# Tuning a minibinder for cilia- and flagella-associated protein 20

Target, cilia- and flagella-associated protein 20 from Apophysomyces (possibly one domain of it): MISSSVIEIVSPNLSNTYITCPAQVNRSLAIKLPYIVLIVKNLNKYFSFEIEVLDDHGTKQRFRASNYQSVTRVKPYITTMPMRLDPGWNQVVFNLADFVKRAYGTNYAETSRVTVHANCRLRRIYFTDRLYSEEELPAEFKLFLPVSLLLQSPGRHIDY

Starting binder: MTREEKIKKAKKYIKKAGKSPIKYEAIIAIIGLAKKPEDIKIKGLPKKSIKYLQKAIEVLFSN

All structures and binding outcomes here are model predictions, and experiments could tell a different story.

## 1. Ile22→Gln

Problem: What happens when the binder's loop takes Ile22→Gln?

Solution: The design is less likely to bind, by the model. Ile22 rests against target Thr17, Tyr18, Ile19 and Ala118, whereas glutamine meets target Arg121 in a shifted pose. A polar amide probably suits the original, partly hydrophobic patch less well. The starting binder remains the parent, the design that the next mutations build on.

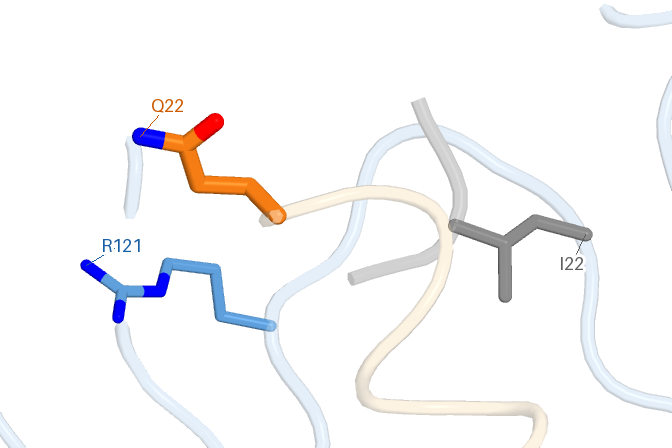
Ile22→Gln with the old binder laid onto the new pose, showing the old side chain in gray, the new in orange and target Arg121 in blue. Dashes in these pictures mark polar contacts in a single prediction; the text follows the consensus of the predictions, so the two can differ.

## 2. Ile22→Met + Leu33→Ile + Ile42→Leu

Problem: How do the hydrophobic swaps Ile22→Met + Leu33→Ile + Ile42→Leu fare?

Solution: They come out behind in the prediction, and the binder cannot be placed with confidence. In the parent, Ile22 and the strand residue Ile42 both touch target Ile19, while Leu33, in the second helix, meets target Val114, Ile125 and Phe127. All the replacements are nonpolar, so shape probably matters somewhere among these sites.

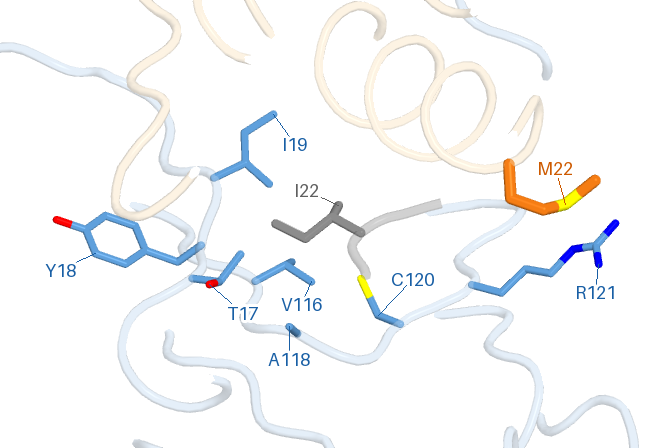
Ile22→Met, overlaid on the parent's pose, near target Thr17, Tyr18, Ile19 and Ala118.

## 3. Lys23→Glu + Glu25→Trp + Ile30→Met

Problem: What follows from Lys23→Glu + Glu25→Trp + Ile30→Met, in and just before the second helix?

Solution: This design comes out ahead in the prediction and becomes the parent. As the pose shifts, Glu23 stays against target Arg121 but lacks the old backbone hydrogen bond to target Cys120. Position 25 trades a salt bridge with target Arg121 for packing against target Arg123. Where Ile30 touches target Ile19 and Val116, Met30 lies along Ile19, Thr20 and Cys21. An acid beside arginine or a more flexible hydrophobic chain could each help, but neither is tested alone.

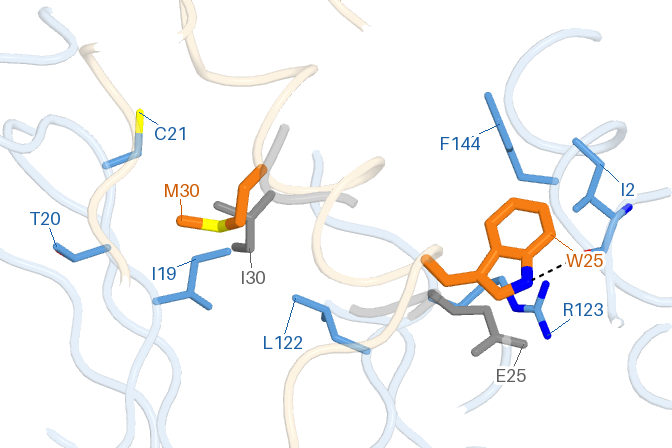
Glu25→Trp + Ile30→Met with target Ile19, Thr20, Cys21 and Arg123.

## 4. Lys11→Leu + Ala26→His + Ile42→Arg

Problem: How does the binder respond to Lys11→Leu + Ala26→His + Ile42→Arg?

Solution: By the model, it is far less likely to bind, and no reliable pose emerges. Lys11, in the first helix, has no lasting target contact. Ala26, however, is close enough for a backbone hydrogen bond with target Leu122, and Ile42 covers target Ile19. Histidine may crowd the former site, or arginine may put charge against the latter.

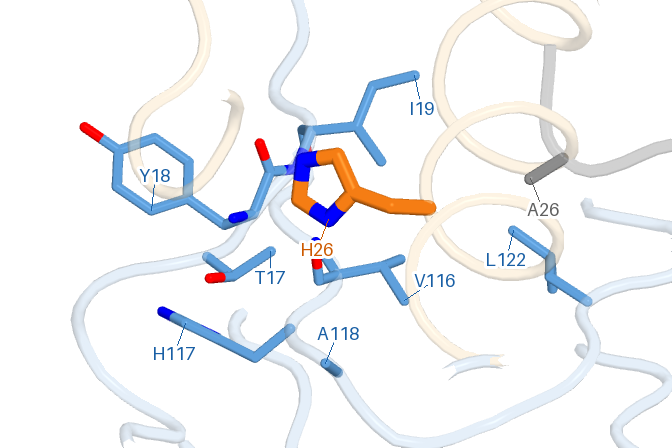
Ala26→His, overlaid on the parent's pose, near target Ile19, Val116 and Leu122.

## 5. Lys41→Met

Problem: What does Lys41→Met do in the binder's strand?

Solution: The prediction is about level, so the parent stays. Both residues lie against target Thr20 and Ala23 and form a backbone hydrogen bond with Thr20. Strands pair through their main chains, which may explain why the charge is dispensable.

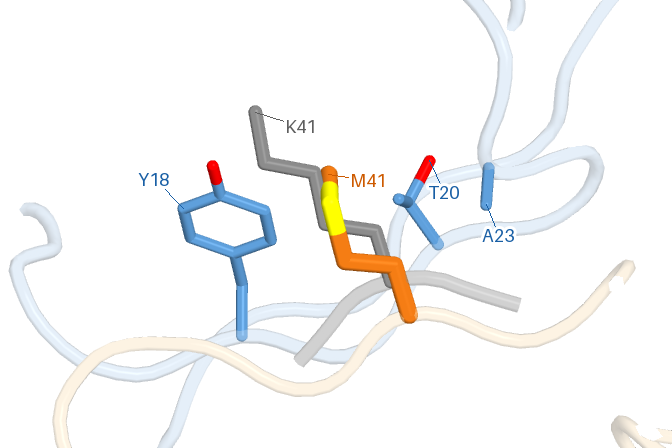
Lys41→Met beside target Tyr18, Thr20 and Ala23.

## 6. Leu33→Pro + Glu38→Leu + Lys43→Ala

Problem: Where does Leu33→Pro + Glu38→Leu + Lys43→Ala leave the design?

Solution: Far behind in the prediction, with no dependable placement. Proline lacks the backbone NH that a helix uses and may distort the site where Leu33 meets target Val114, Ile125 and Phe127. Alanine also removes the long chain that Lys43 lays against target Tyr18. Glu38 only grazes target Ala23 and Gln24, making it a weaker suspect.

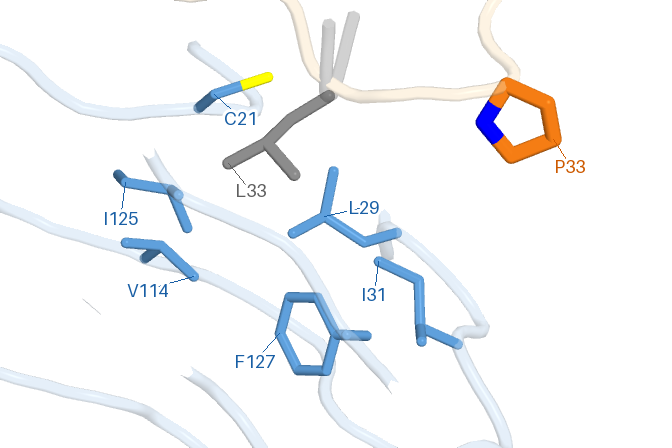
Leu33→Pro, overlaid on the parent's pose, near target Val114, Ile125 and Phe127.

## 7. Ile28→Leu

Problem: What is the effect of Ile28→Leu in the second helix?

Solution: The model finds it about as likely to bind as the parent, and it is not kept. Ile28 touches target Phe144, while leucine finds no steady partner, suggesting that this contact contributes little.

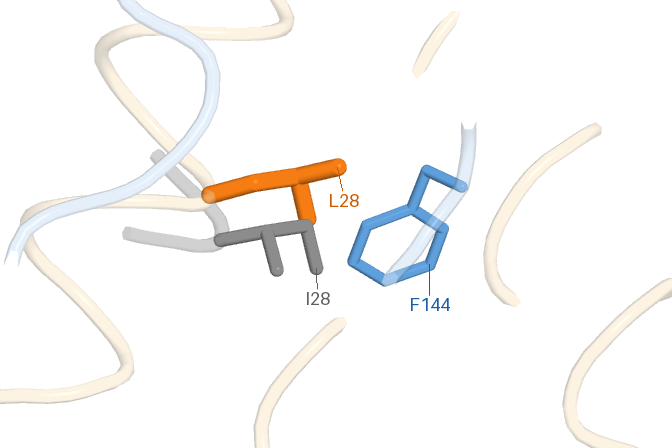
Ile28→Leu with target Phe144.

## 8. Pro21→Ile + Tyr24→Arg + Ala29→Asp

Problem: How does Pro21→Ile + Tyr24→Arg + Ala29→Asp compare with the parent?

Solution: It comes out behind in the prediction. The pose shifts, moving position 21 from target Thr17 and Ala118 to Asn119, while position 24 stays unengaged. Ala29 touches target Leu122 and Arg124; Asp29 forms a salt bridge with Arg124 and a hydrogen bond to the backbone of target Ile125. Meanwhile, Met30 loses target Cys21 and Leu33 loses target Ile125. The new polar bonds may not repay the disturbed packing and the cost of stripping water from aspartate.

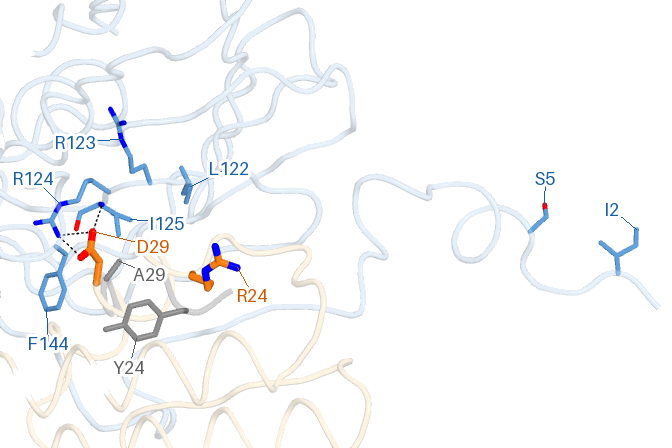
Tyr24→Arg + Ala29→Asp with target Leu122, Arg124, Ile125 and Phe144.

## 9. Glu38→Gln

Problem: What happens when Glu38→Gln removes a loop charge?

Solution: Predicted binding is about unchanged, and the parent stands. Glutamate brushes target Ala23 and Gln24, and glutamine, in a shifted pose, brushes only Ala23. The position seems too peripheral for its charge to matter.

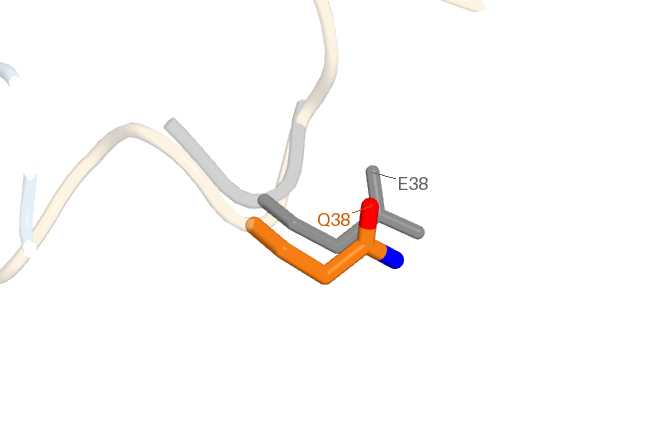
Glu38→Gln, with no target residue near enough to draw.

## 10. Lys11→Ile + Met30→Glu + Glu38→Thr

Problem: What does the model make of Lys11→Ile + Met30→Glu + Glu38→Thr?

Solution: It rates the design far less likely to bind and cannot settle on a pose. Positions 11 and 38 have little or no target contact, so suspicion falls on position 30. Methionine there lies over target Ile19, Thr20 and Cys21, a largely nonpolar surface that probably compensates a carboxylate poorly.

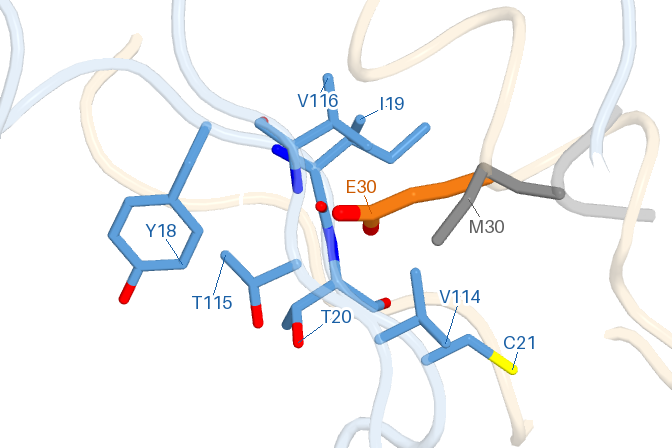
Met30→Glu, overlaid on the parent's pose, near target Ile19, Thr20, Cys21 and Val116.

## 11. Glu23→Gln + Leu33→Thr + Ile40→Val

Problem: How does Glu23→Gln + Leu33→Thr + Ile40→Val turn out?

Solution: The design falls far behind in the prediction, and its placement is uncertain. It removes the negative charge beside target Arg121 and shortens the loop residue touching target Ile19. It also offers a small, polar threonine to target Val114, Ile125 and Phe127. Any of these could contribute.

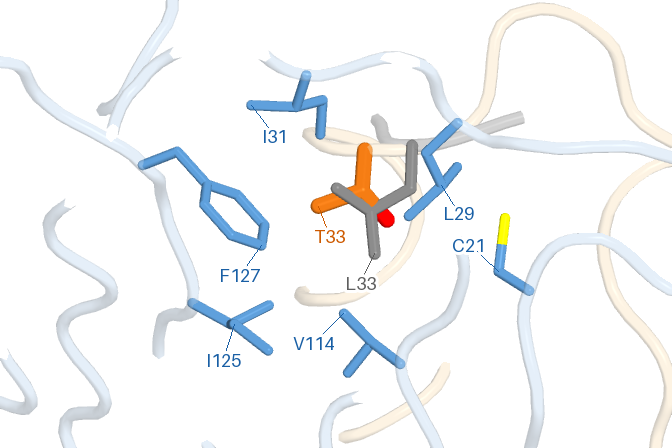
Leu33→Thr with target Val114, Ile125 and Phe127.

## 12. Glu23→Gln + Leu33→Val + Glu38→Pro

Problem: What about Glu23→Gln + Leu33→Val + Glu38→Pro, which keeps position 33 nonpolar?

Solution: This design is also far less likely to bind, by the model, and lacks a trustworthy pose. Valine is shorter than leucine and less suited to a helix, so it may fit the patch around target Val114 poorly. Yet the charge beside target Arg121 is again missing, and proline constrains the loop, so the cause remains open.

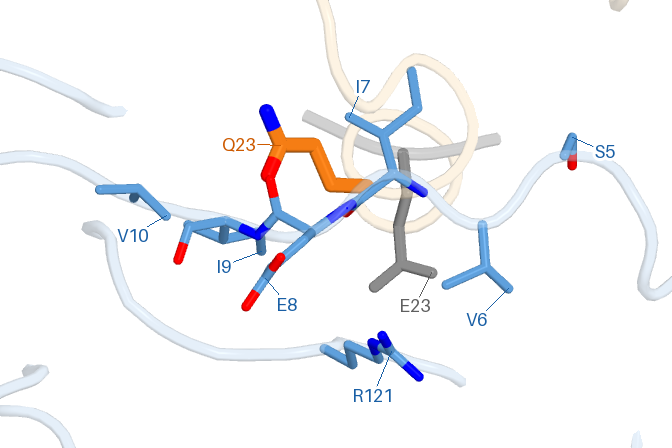
Glu23→Gln, overlaid on the parent's pose, with target Ser5 through Val10 and Arg121.

## 13. Tyr24→Trp

Problem: What does a larger ring, Tyr24→Trp, do in the second helix?

Solution: It roughly ties with the parent in the prediction and is not carried forward. Although the pose shifts, neither ring holds a steady contact with the target.

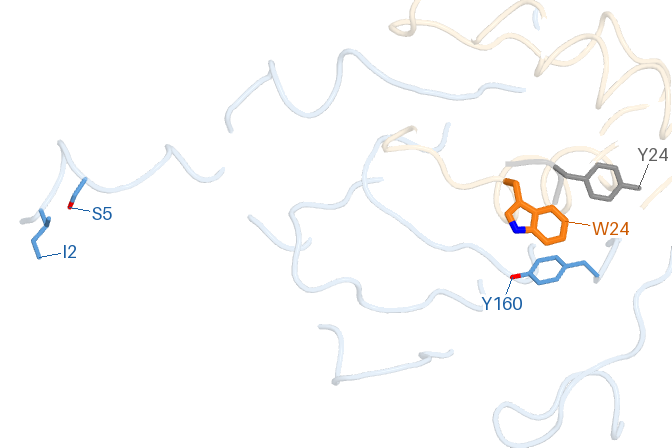
Tyr24→Trp with target Ile2, Ser5 and Tyr160.

## 14. Trp25→Glu

Problem: What happens when Trp25→Glu restores the starting residue?

Solution: The binder is more likely to bind, by the model, and this design becomes the parent. Packing against target Arg123 gives way to a salt bridge with target Arg121 as the pose shifts. This basic patch seems to prefer an opposite charge to a large ring. Design 3 therefore probably owes its gain to Glu23, Met30 or both.

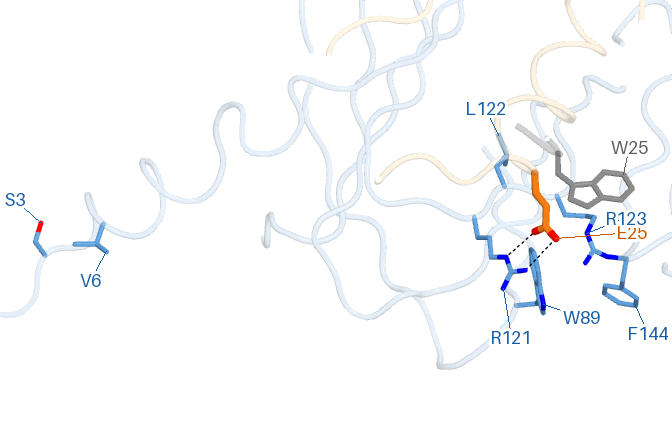
Trp25→Glu near target Arg121, Leu122 and Arg123.

## 15. Ala29→Val + Lys36→Arg + Lys43→Arg

Problem: How do the modest enlargements Ala29→Val + Lys36→Arg + Lys43→Arg fare?

Solution: Together they come out ahead in the prediction, and all are carried forward. Position 29 moves from target Leu122 and Arg124 to Arg123, Arg124 and Ile125. Arg36 now leans on target Arg27 despite their like charges, and Arg43 preserves the packing and backbone bond with target Tyr18.

Elsewhere, Ile22 gains target His117 and Cys120, and Glu25 adds a salt bridge to target Arg123, though Leu33 loses target Phe127. A closer overall fit is plausible, but no single mutation can take the credit.

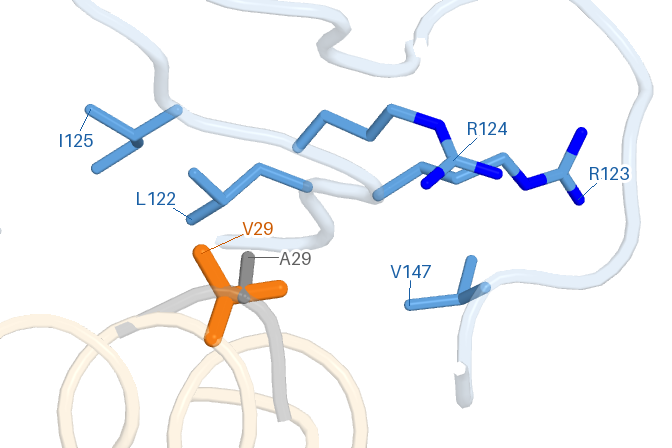
Ala29→Val with target Leu122, Arg123, Arg124 and Ile125.

## 16. Ala26→Glu + Ala34→Leu + Asp39→Glu

Problem: What comes of the longer side chains in Ala26→Glu + Ala34→Leu + Asp39→Glu?

Solution: The prediction puts them far behind, without a credible pose. In the parent, Ala26 sits against target Leu122 and Ala34 skims target Cys21. Asp39 touches target Pro22, bonds to the backbone of target Ala23 and pairs with target Arg27. Added bulk may hold the surfaces apart, and Glu26 would bring charge to a hydrophobic contact.

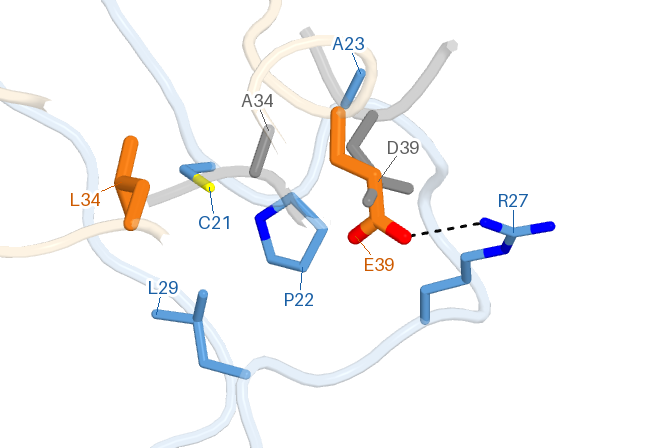
Ala34→Leu + Asp39→Glu with target Cys21, Pro22, Ala23 and Arg27.

## 17. Glu23→Arg + Ile42→Val + Leu45→Tyr

Problem: Where does Glu23→Arg + Ile42→Val + Leu45→Tyr land?

Solution: It is far less likely to bind, by the model. Each position keeps its target partners: Cys120 and Arg121 for 23, Ile19 for 42, and Thr17 for 45. Only the salt bridge from Glu25 to target Arg123 disappears, so contacts do not fully explain the drop. Repulsion between Arg23 and target Arg121 may contribute, although the starting binder docks with lysine there.

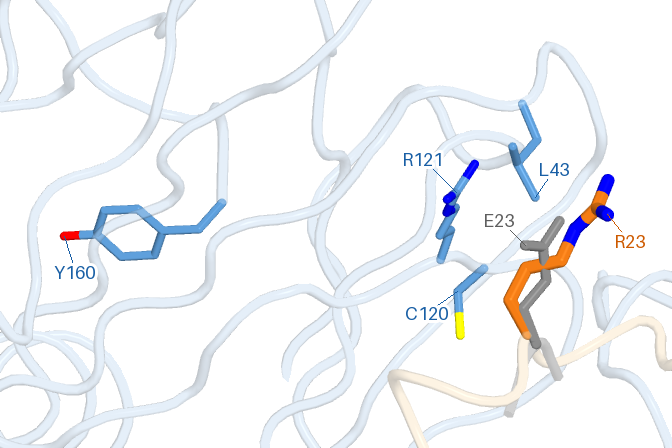
Glu23→Arg beside target Cys120 and Arg121.

## 18. Asp39→Trp

Problem: What happens when Asp39→Trp puts an aromatic ring in the loop?

Solution: The design finishes about even in the prediction, so the parent stays. Tryptophan gives up the salt bridge to target Arg27, keeps the backbone bond to target Ala23 and spreads over target Cys21, Pro22, Arg27 and Leu29. Arg36 stops leaning on target Arg27, while Glu38 gains a backbone hydrogen bond to target Gln24. The gains and losses appear to cancel.

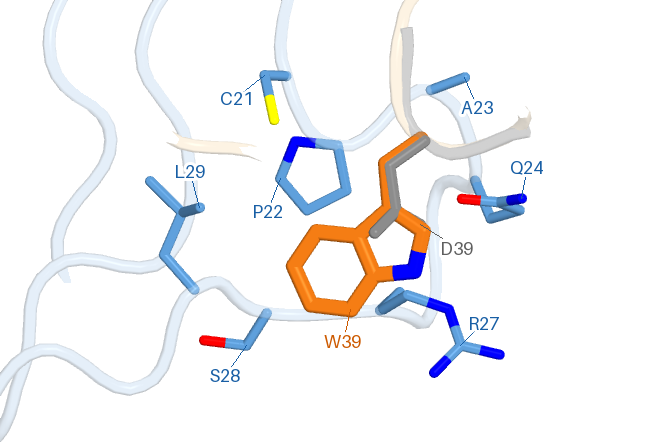
Asp39→Trp with target Cys21, Pro22, Arg27 and Leu29.

## What this target wants

The best binder is design 15, which comes out far ahead of the start in the prediction and has a confidently modelled interface. It carries Lys23→Glu + Ala29→Val + Ile30→Met + Lys36→Arg + Lys43→Arg.

Final binder: MTREEKIKKAKKYIKKAGKSPIEYEAIIVMIGLAKRPEDIKIRGLPKKSIKYLQKAIEVLFSN

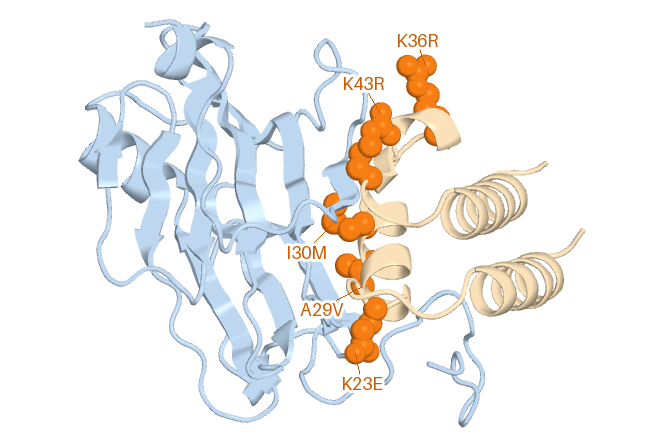
The final complex, with the target in pale blue, the binder in pale orange and side chains that differ from the start as orange spheres.

The predictions favor a closely fitted hydrophobic center. Binder Ile22, Ile27, Met30 and Ile42 gather around target Ile19, while Leu33 meets target Val114. Small nonpolar residues fit nearby, with Ala26 against target Leu122 and Val29 along target Arg123 to Ile125.

At one edge, the model favors acids, with binder Glu23 and Glu25 facing the patch formed by target Arg121 and Arg123. Glu25 has the clearest support, since it is tested alone. At the other edge, binder positions 39, 41 and 43 make backbone hydrogen bonds to target Ala23, Thr20 and Tyr18, and each accepts an alternative side chain that preserves its bond. Positions 24, 28 and 38 tolerate conservative swaps without gain.

The predictions argue against a polar residue at binder position 22. From combined mutations, and so less firmly, they also discourage bulk at 26, negative charge at 29 or 30, removing the acid at 23, and replacing Leu33 or Ile42, even with a close hydrophobic relative.